Engineer: The target is the HTH araC/xylS-type domain of the regulatory protein PocR from Salmonella typhimurium.

Target sequence: KKALRYIDAHLSDDLRLEDVASHVYLSPYYFSKLFKKYQGIGFNAWVNRQRMVSARELLCHSDWSIASIARNLGFSQTSYFCKVFRQTYQVTPQAYRQQ

Starting binder sequence: SPEEERRAMESIYRTFRVAERILRNNIRRLLRRAAASGGGSGSGREDRRRARELQRRYDRAARLYRRARRAGALYAQLQEILRIILQI

Folding the sequences together gives this model.
């Protein structure tokens, strides 16, 4: 719960597992195992899923470029953002915006 | 349709929260950068100035958002408030 709140507040940053684990006073290894146990998926996959929810909203409600959205959601490479978005929603970010 | 309108309103409320997180992170980034530059650099003063400007814009937009939400604002009014926030 406390970790999820911290993650939500820092989704736009270069969010690292060890930073979250430190915030809740756990070793990275132990935090990783607990996170997967309770959330059902690994930390990085979960963070990317939450970033995809945010990406969808920004595509609908802003005129930001795809690159700007990716950057502001913590993706250093726009191409990777597009890949994750396509894997998540089965459409490209550009196509999603145009529908 | 009324259902489509409800979904649009819920979506814009969610987007406001996303925009808030992004703005807060950008302000934090600027202040961190300013601190790393030291107090005497022109680059650090400019970063601090921009952070204050973003904070003022956020405070204004947040007040308008809360007021509009309590009053049952039109979708267009909420879109405009969101646009103000997202011009960071």
């Amino acid at each position: 719960k406390k970790a999820l709140r911290y993650i939500d507040a820092h989704l736009s940053d270069d969010l690292r597992l060890e930073d979250v684990a430190s915030h809740v006073y756990l070793s990275p290894y132990y935090f990783s195992k607990l996170f997967k146990k309770y959330q059902g998926i690994g930390f990085n996959a979960w963070v990317n899923r939450q970033r995809m929810v945010s990406a969808r909203e920004l595509l609908c409600h802003s005129d930001w470029s795809i690159a700007s959205i990716a950057r502001n959601l913590g993706f250093s490479q726009t191409s990777y953002f597009c890949k994750v978005f396509r894997q998540t929603y089965q459409v490209t970010p550009q196509a999603y915006r145009q529908q | 349709s009324p259902e489509e309108e409800r979904r649009a309103m819920e979506s814009i409320y969610r987007t406001f929260r996303v925009a808030e997180r992004i703005l807060r992170n950008n302000i934090r980034r600027l202040l961190r950068r300013a601190a790393a530059s030291g107090g005497g650099s022109g680059s650090g003063r400019e970063d601090r100035r921009r952070a204050r400007e973003l904070q003022r814009r956020y405070d204004r937009a947040a007040r308008l958002y809360r007021r509009a939400r309590r009053a049952g604002a039109l979708y267009a009014q909420l879109q405009e408030i969101l646009r103000i926030i997202l011009q960071i």

Analyst: Every structure and every effect on binding described here comes from computation, not from experiment.

Engineer: I22T+R28F alters the first helix of the starting binder, which has no reliable pose to show contacts. Is it likely to make the binder stickier?

Analyst: No, it is predicted to be less sticky. The variant has no reliable pose either, so contacts cannot explain the decline. The starting design remains the current lead.

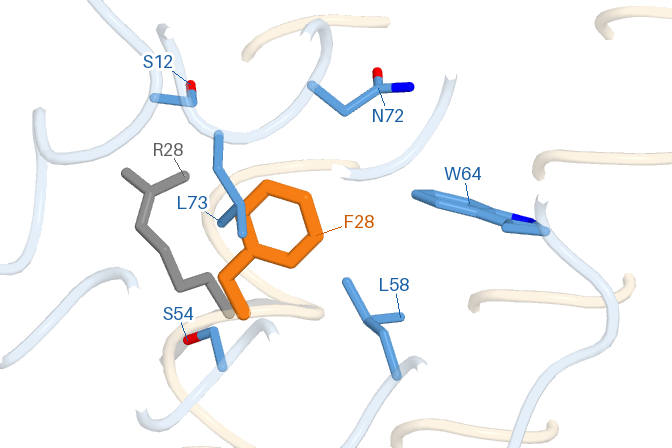
R28F near target S12, L58, W64 and L73, with the old binder laid onto the new pose, the old side chain gray, the new one orange and target residues blue. The close-ups each come from a single predicted structure, whose polar contacts are dashed; some don't hold up in repeat predictions, and the text doesn't count them.

Engineer: If you tried R14L, also in the first helix and with no contacts to go on, what would you anticipate?

Analyst: A large predicted improvement. The binder now takes a definite pose, with L14 against target E57. Leucine may help this helix settle onto the target, though that contact alone does not explain why it beats arginine here. This becomes the current lead.

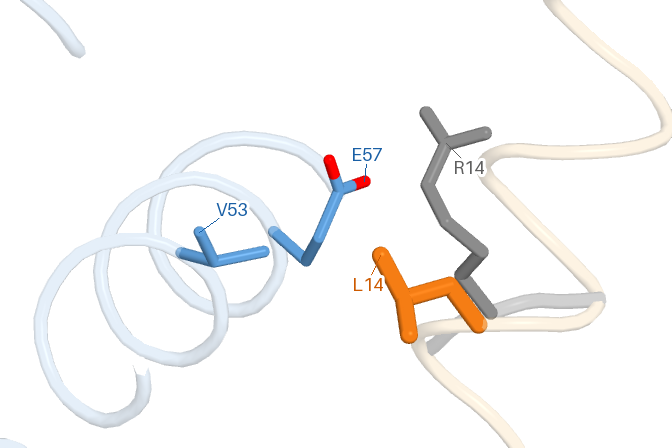
R14L with target V53 and E57.

Engineer: Further along that helix, binder R21 lies against target D8, A9 and L11, forming a salt bridge with D8 and a hydrogen bond to S54. Might R21E be expected to bind more poorly, or not?

Analyst: Much poorer binding is expected, and no dependable pose remains. In this design, the binder may rely on the salt bridge that the charge reversal removes. The current lead keeps R21.

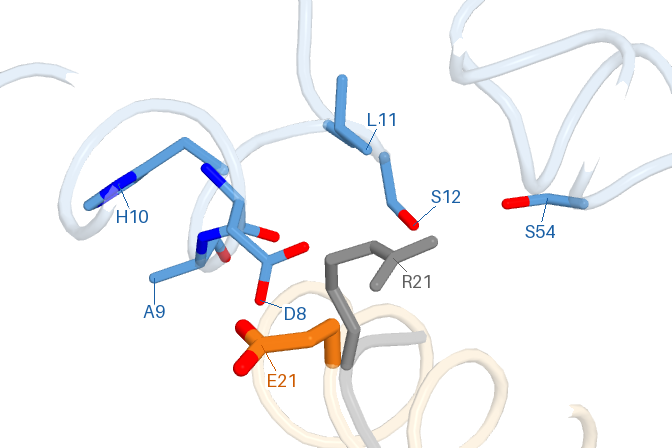
R21E laid onto the earlier pose, near target D8, A9, L11 and S54.

Engineer: Binder L23 has no consistent target contact, while N25 hydrogen-bonds to target S12 and touches S12 and D13. In brief, what is the expected effect of L23F+N25S?

Analyst: It is expected to enhance binding. Binder F23 also lacks a consistent contact, but S25 rests on target S12 and hydrogen-bonds to its backbone and to D13. Binder R29 and R32 lose salt bridges to target D13, and binder T15 leaves target E57. The small hydroxyl side chain may fit this target loop better, although the two changes are not separated here. Both enter the current lead.

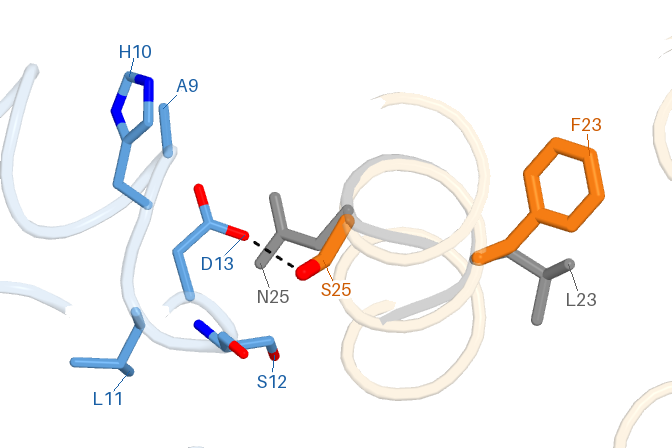
L23F+N25S with target residues A9 through D13.

Engineer: In the third helix, binder L86 sits against target S62 and W64, with a backbone hydrogen bond to W64. With L86Q, is binding tightened or loosened?

Analyst: Tightened, by the prediction. Q86 keeps only the packing against target W64. Elsewhere, binder T15 returns to target E57, binder N26 hydrogen-bonds to target N72, and binder R29 pairs again with target D13. Binder I12 leaves target H61, and binder S25 and R28 lose hydrogen bonds to the target backbone. The benefit may come from a shift in how the whole binder sits. Q86 is carried forward.

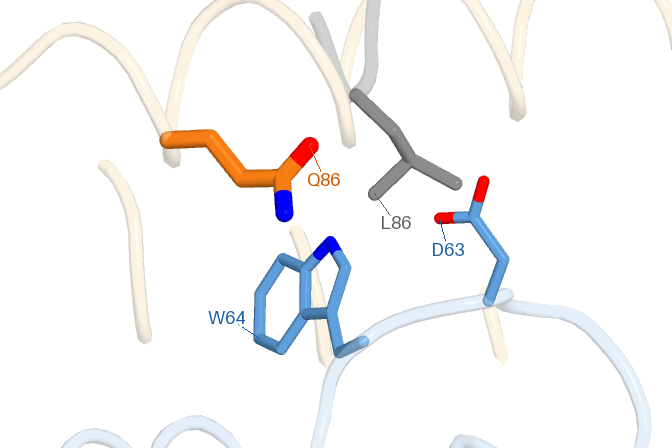
L86Q beside target D63 and W64, with the old binder laid onto the new pose.

Engineer: In the same helix, binder Q79 hydrogen-bonds to the backbone of target H61, and binder I85 leans on target W64. Is Q79I+I85V likely to make the binder stickier?

Analyst: No, it is predicted to be far less sticky, with no clear placement on the target. Isoleucine's side chain cannot hydrogen-bond and valine has less reach, so either change could be responsible. Neither is kept.

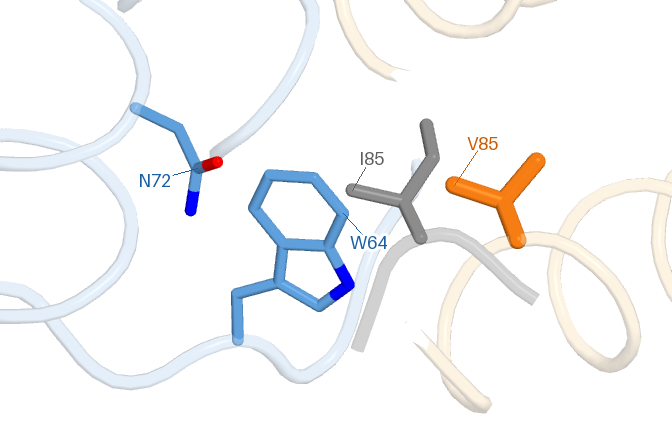
I85V laid onto the earlier pose, with target W64 and N72.

Engineer: Binder L14 touches target E57, while binder R21 has its salt bridge to target D8 and hydrogen bond to S54. What would you anticipate from L14R+R21E?

Analyst: A predicted improvement. R14 both touches target E57 and forms a salt bridge with it. Binder E21 nestles against target A9, L11 and S12, hydrogen-bonding to the L11 and S12 backbone and the S12 side chain, despite the like charge of D13 nearby. Binder V18 gains contact with target E57, and binder I22 with target L73. Binder S25 regains its bond to the target backbone, while binder R29 loses its salt bridge.

Earlier, leucine far outdoes arginine at position 14, and R21E alone fares very badly. These preferences seem to depend on each other or on the changes adopted in between. The pair joins the current lead.

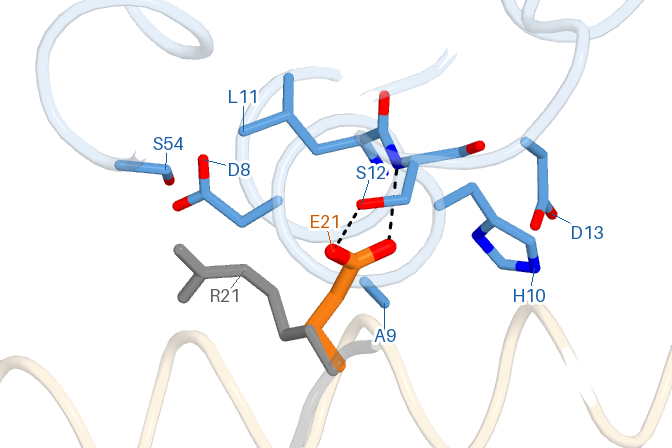
R21E with target residues D8 through D13 and S54.

Engineer: Binder S11, early in the first helix, hydrogen-bonds to target H61. Might S11E bind more poorly, or not?

Analyst: Poorer binding is expected. E11 only grazes target E57 and H61, and binder I22 loses contact with target L73. Glutamate may be too long to reproduce the serine's bond, and it brings negative charge near target E57. S11 stays.

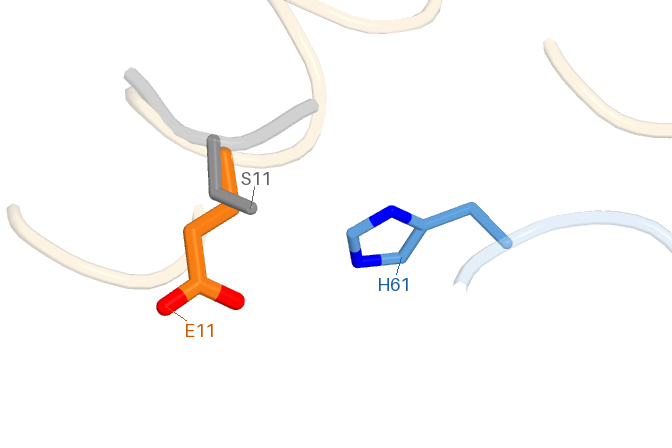
S11E beside target H61.

Engineer: Binder E21 hydrogen-bonds to target L11 and S12, while binder L78, in the third helix, just brushes target H61. What is the short answer on E21Q+L78M?

Analyst: It is expected to diminish binding. M78 makes fuller contact with target H61, and binder Q21 touches target L11 and hydrogen-bonds to the D8 backbone. However, the glutamate's bonds to the loop are gone, binder S25 loses its packing and backbone bond with target S12, and binder I22 leaves target L73. Those losses plausibly outweigh the gains, though neither change is isolated. The current lead stands.

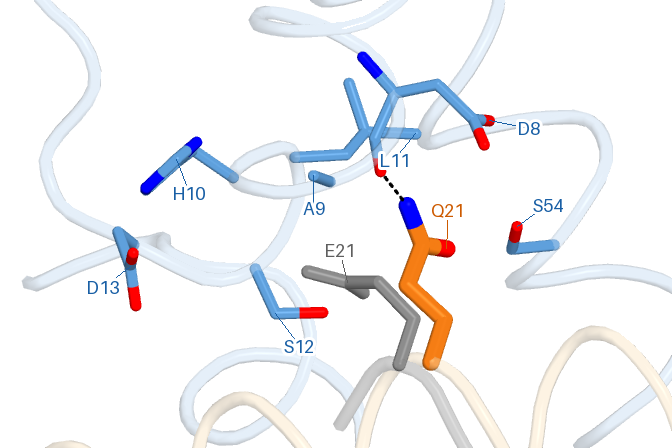
E21Q with target D8, L11, S12 and their neighbours.

Engineer: Binder S25 rests on target S12 and hydrogen-bonds to its backbone and to D13. Does S25N tighten or loosen binding?

Analyst: It loosens it, as modelled. N25 makes just a hydrogen bond to target S12. Binder R29 regains its salt bridge with target D13, and binder E21 is no longer close to that charge, but binder V18 and I22 lose target E57 and L73 respectively. This single change supports serine's part in the earlier paired gain, perhaps because a smaller side chain lets the helix sit closer. S25 stays.

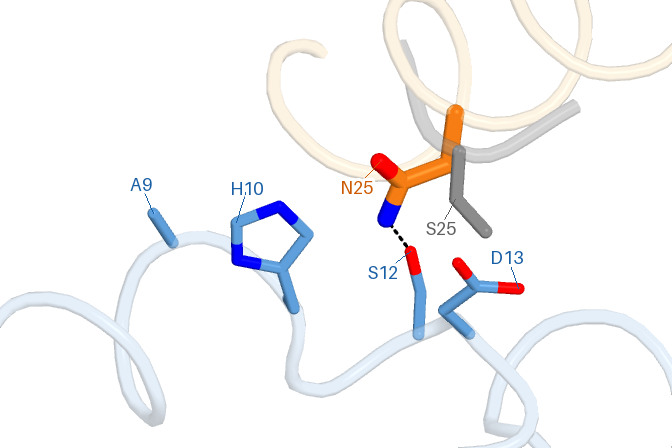
S25N with target A9, H10, S12 and D13.

Engineer: Binder I22 fits against target W64, N72 and L73. Binder R28 hydrogen-bonds to the backbone of target A9 and forms a salt bridge with D13. Is I22M+R28L likely to be stickier?

Analyst: No, far less sticky by the prediction, and its pose is uncertain. Leucine cannot replace arginine's polar contacts, and flexible methionine may fit less well than branched isoleucine. Either could matter, and both are dropped.

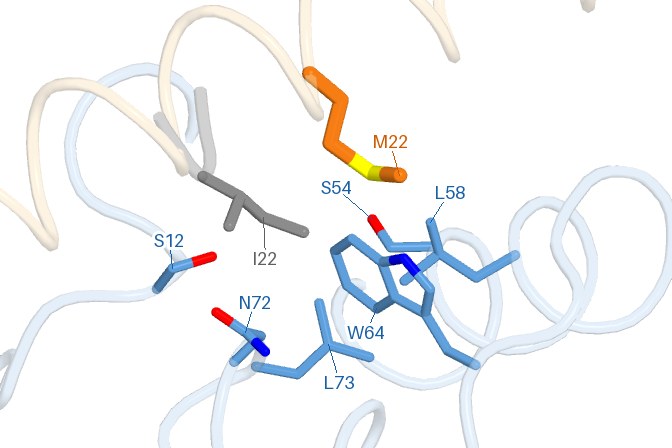
I22M laid onto the earlier pose, near target L58, W64, N72 and L73.

Engineer: In the third helix, binder L82 presses against target S62 and W64, with a backbone hydrogen bond to W64, which binder Q86 also touches. If you tried L82H+Q86L, what would you anticipate?

Analyst: A large predicted decline, with no convincing pose. Earlier designs dock with leucine at position 86, so suspicion falls more on the polar histidine beside the target's tryptophan, but the pair does not prove that. The current lead is unchanged.

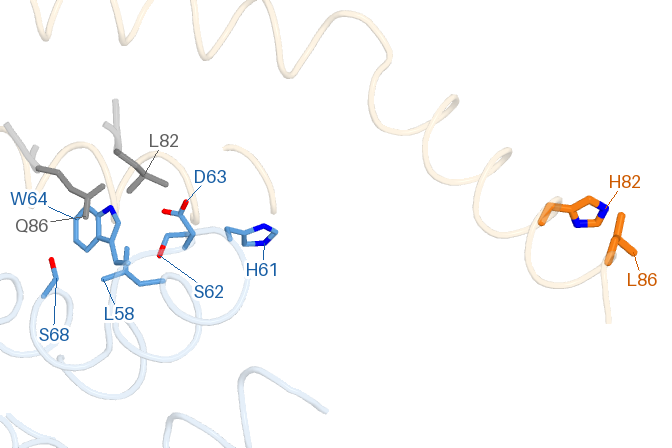
L82H+Q86L laid onto the earlier pose, near target H61, S62, D63 and W64.

Engineer: Binder I22 contacts target W64, N72 and L73, while binder Y75, in the third helix, hardly reaches target H61. Might I22A+Y75W bind more poorly, or not?

Analyst: Much poorer binding is expected, and the binder has no settled position. Alanine probably leaves a gap against the hydrophobic patch, although the bulkier tryptophan could also interfere. Neither change is kept.

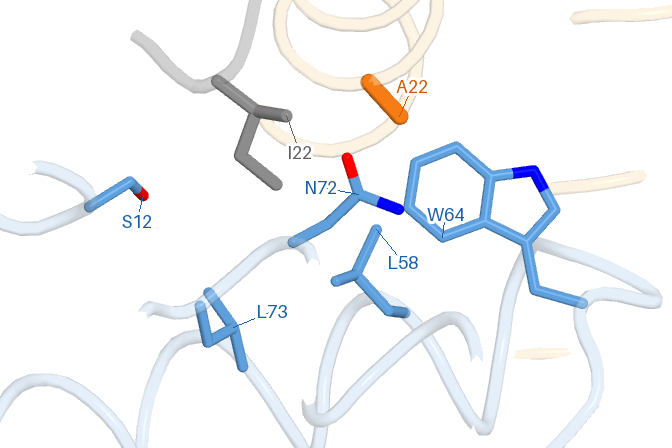
I22A laid onto the earlier pose, with target L58, W64, N72 and L73.

Engineer: Binder E21 bonds to the target loop at L11 and S12, and its neighbour I22 covers that hydrophobic patch. Briefly, what is the expected effect of E21K+I22V?

Analyst: It is expected to diminish binding greatly, leaving no trustworthy pose. Lysine's side chain cannot accept hydrogen bonds as glutamate's does, and valine offers less surface for packing. Both may contribute, and the current lead stays.

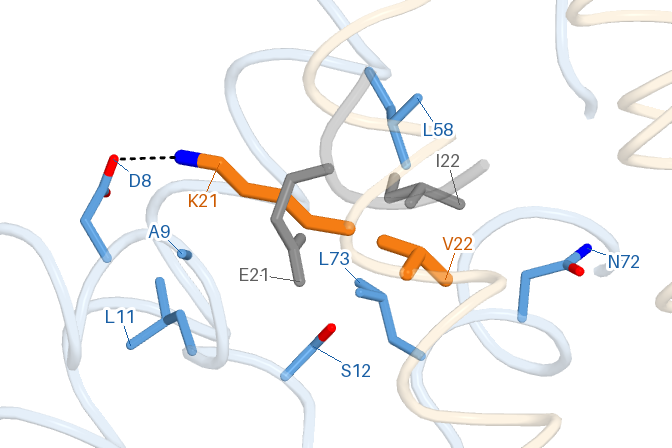
E21K+I22V with target D8, L11, S12, N72 and L73.

Engineer: Binder N26 hydrogen-bonds to target N72, one helical turn from where binder I22 meets target W64, N72 and L73. With I22M+N26P, is binding tightened or loosened?

Analyst: Greatly loosened, according to the prediction, with no well-defined complex. Proline removes the side-chain hydrogen bond and tends to disrupt helices, but its effect cannot be separated from the methionine's. Neither is adopted.

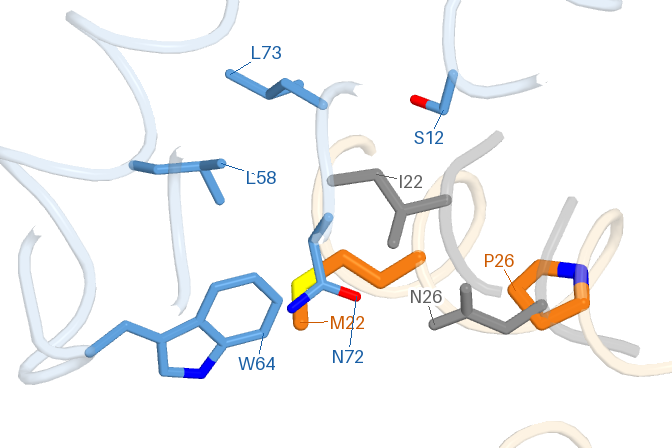
I22M+N26P laid onto the earlier pose, near target W64, N72 and L73.

Engineer: Binder R14 lies along target E57 in a salt bridge, and binder I85 touches target W64. Is R14E+I85M likely to make the binder stickier?

Analyst: No, it is predicted to be much less sticky and cannot be placed reliably. Glutamate could repel target E57, a problem that neither arginine nor leucine has. Methionine may also disturb the packing against target W64. The current lead holds.

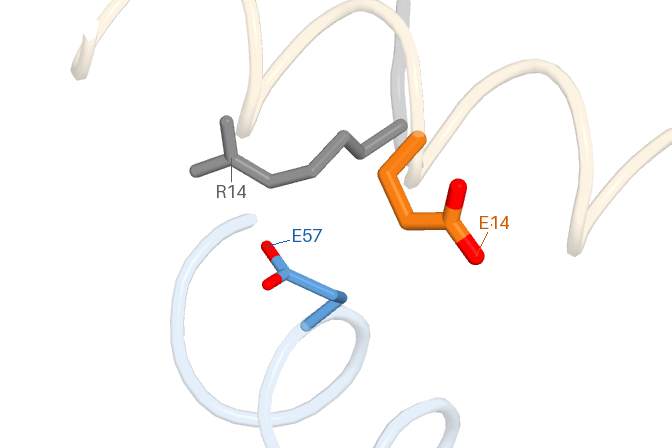
R14E beside target E57.

Engineer: Binder L82 sits against target S62 and W64, with its backbone hydrogen bond to W64. What would you anticipate from L82R alone?

Analyst: A large predicted decline, without a dependable pose. A long, charged side chain probably suits the tryptophan surface poorly. That agrees with the histidine variant, and here the effect belongs to position 82 alone. L82 stays.

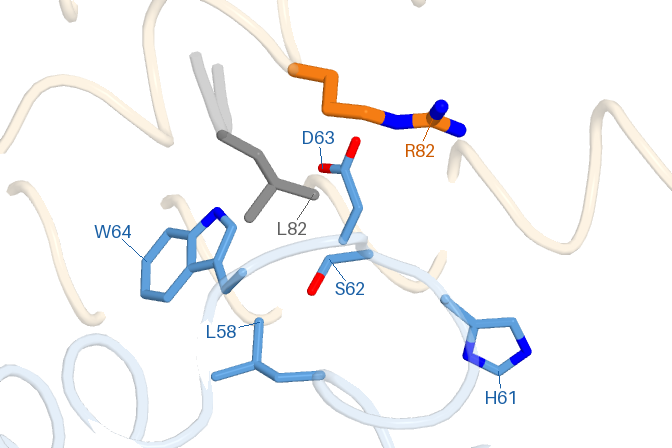
L82R with target L58 and H61 through W64.

Engineer: Which design comes out best overall?

Analyst: The current lead, which differs from the start by R21E+L23F+N25S+L86Q, with position 14 back to arginine. It is predicted to bind far better than the starting design, and its interface is modelled with confidence.

Final binder sequence: SPEEERRAMESIYRTFRVAEEIFRSNIRRLLRRAAASGGGSGSGREDRRRARELQRRYDRAARLYRRARRAGALYAQLQEILRIIQQI

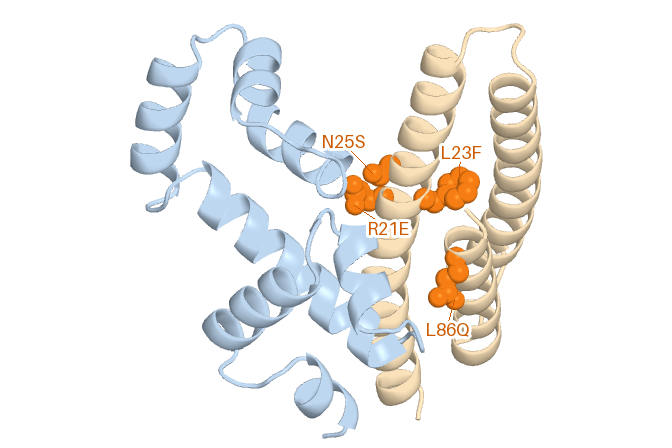
The whole final complex, with the target pale blue, the binder pale orange and the side chains that differ from the start as orange spheres.

Engineer: What does this target want from a binder?

Analyst: The predictions favor hydrophobic packing flanked by well-placed polar contacts. Binder I22, L82 and I85 gather around target W64, and binder V18 lies against target S54, E57 and L58. The case for leucine at 82 is direct, whereas I22 and I85 are only ever changed alongside another residue. At binder position 86, glutamine is favored over leucine.

Around the target's L11 to D13 loop, they favor a small serine at binder position 25 and a hydrogen-bond-accepting glutamate at 21, with binder R28 supplying a salt bridge. That glutamate is favored only in the later design, alongside binder R14, which pairs with target E57. Binder S11 and Q79 hydrogen-bond to target H61, binder T15 to target E57, and binder N26 to target N72.

The predictions argue against arginine at binder position 82, glutamate at 11 and asparagine at 25. Less directly, they discourage replacing I22, placing negative charge at 14 or putting proline in the first helix. They also suggest judging each side chain in its surroundings, since the same change can be costly in one design and part of a gain in another.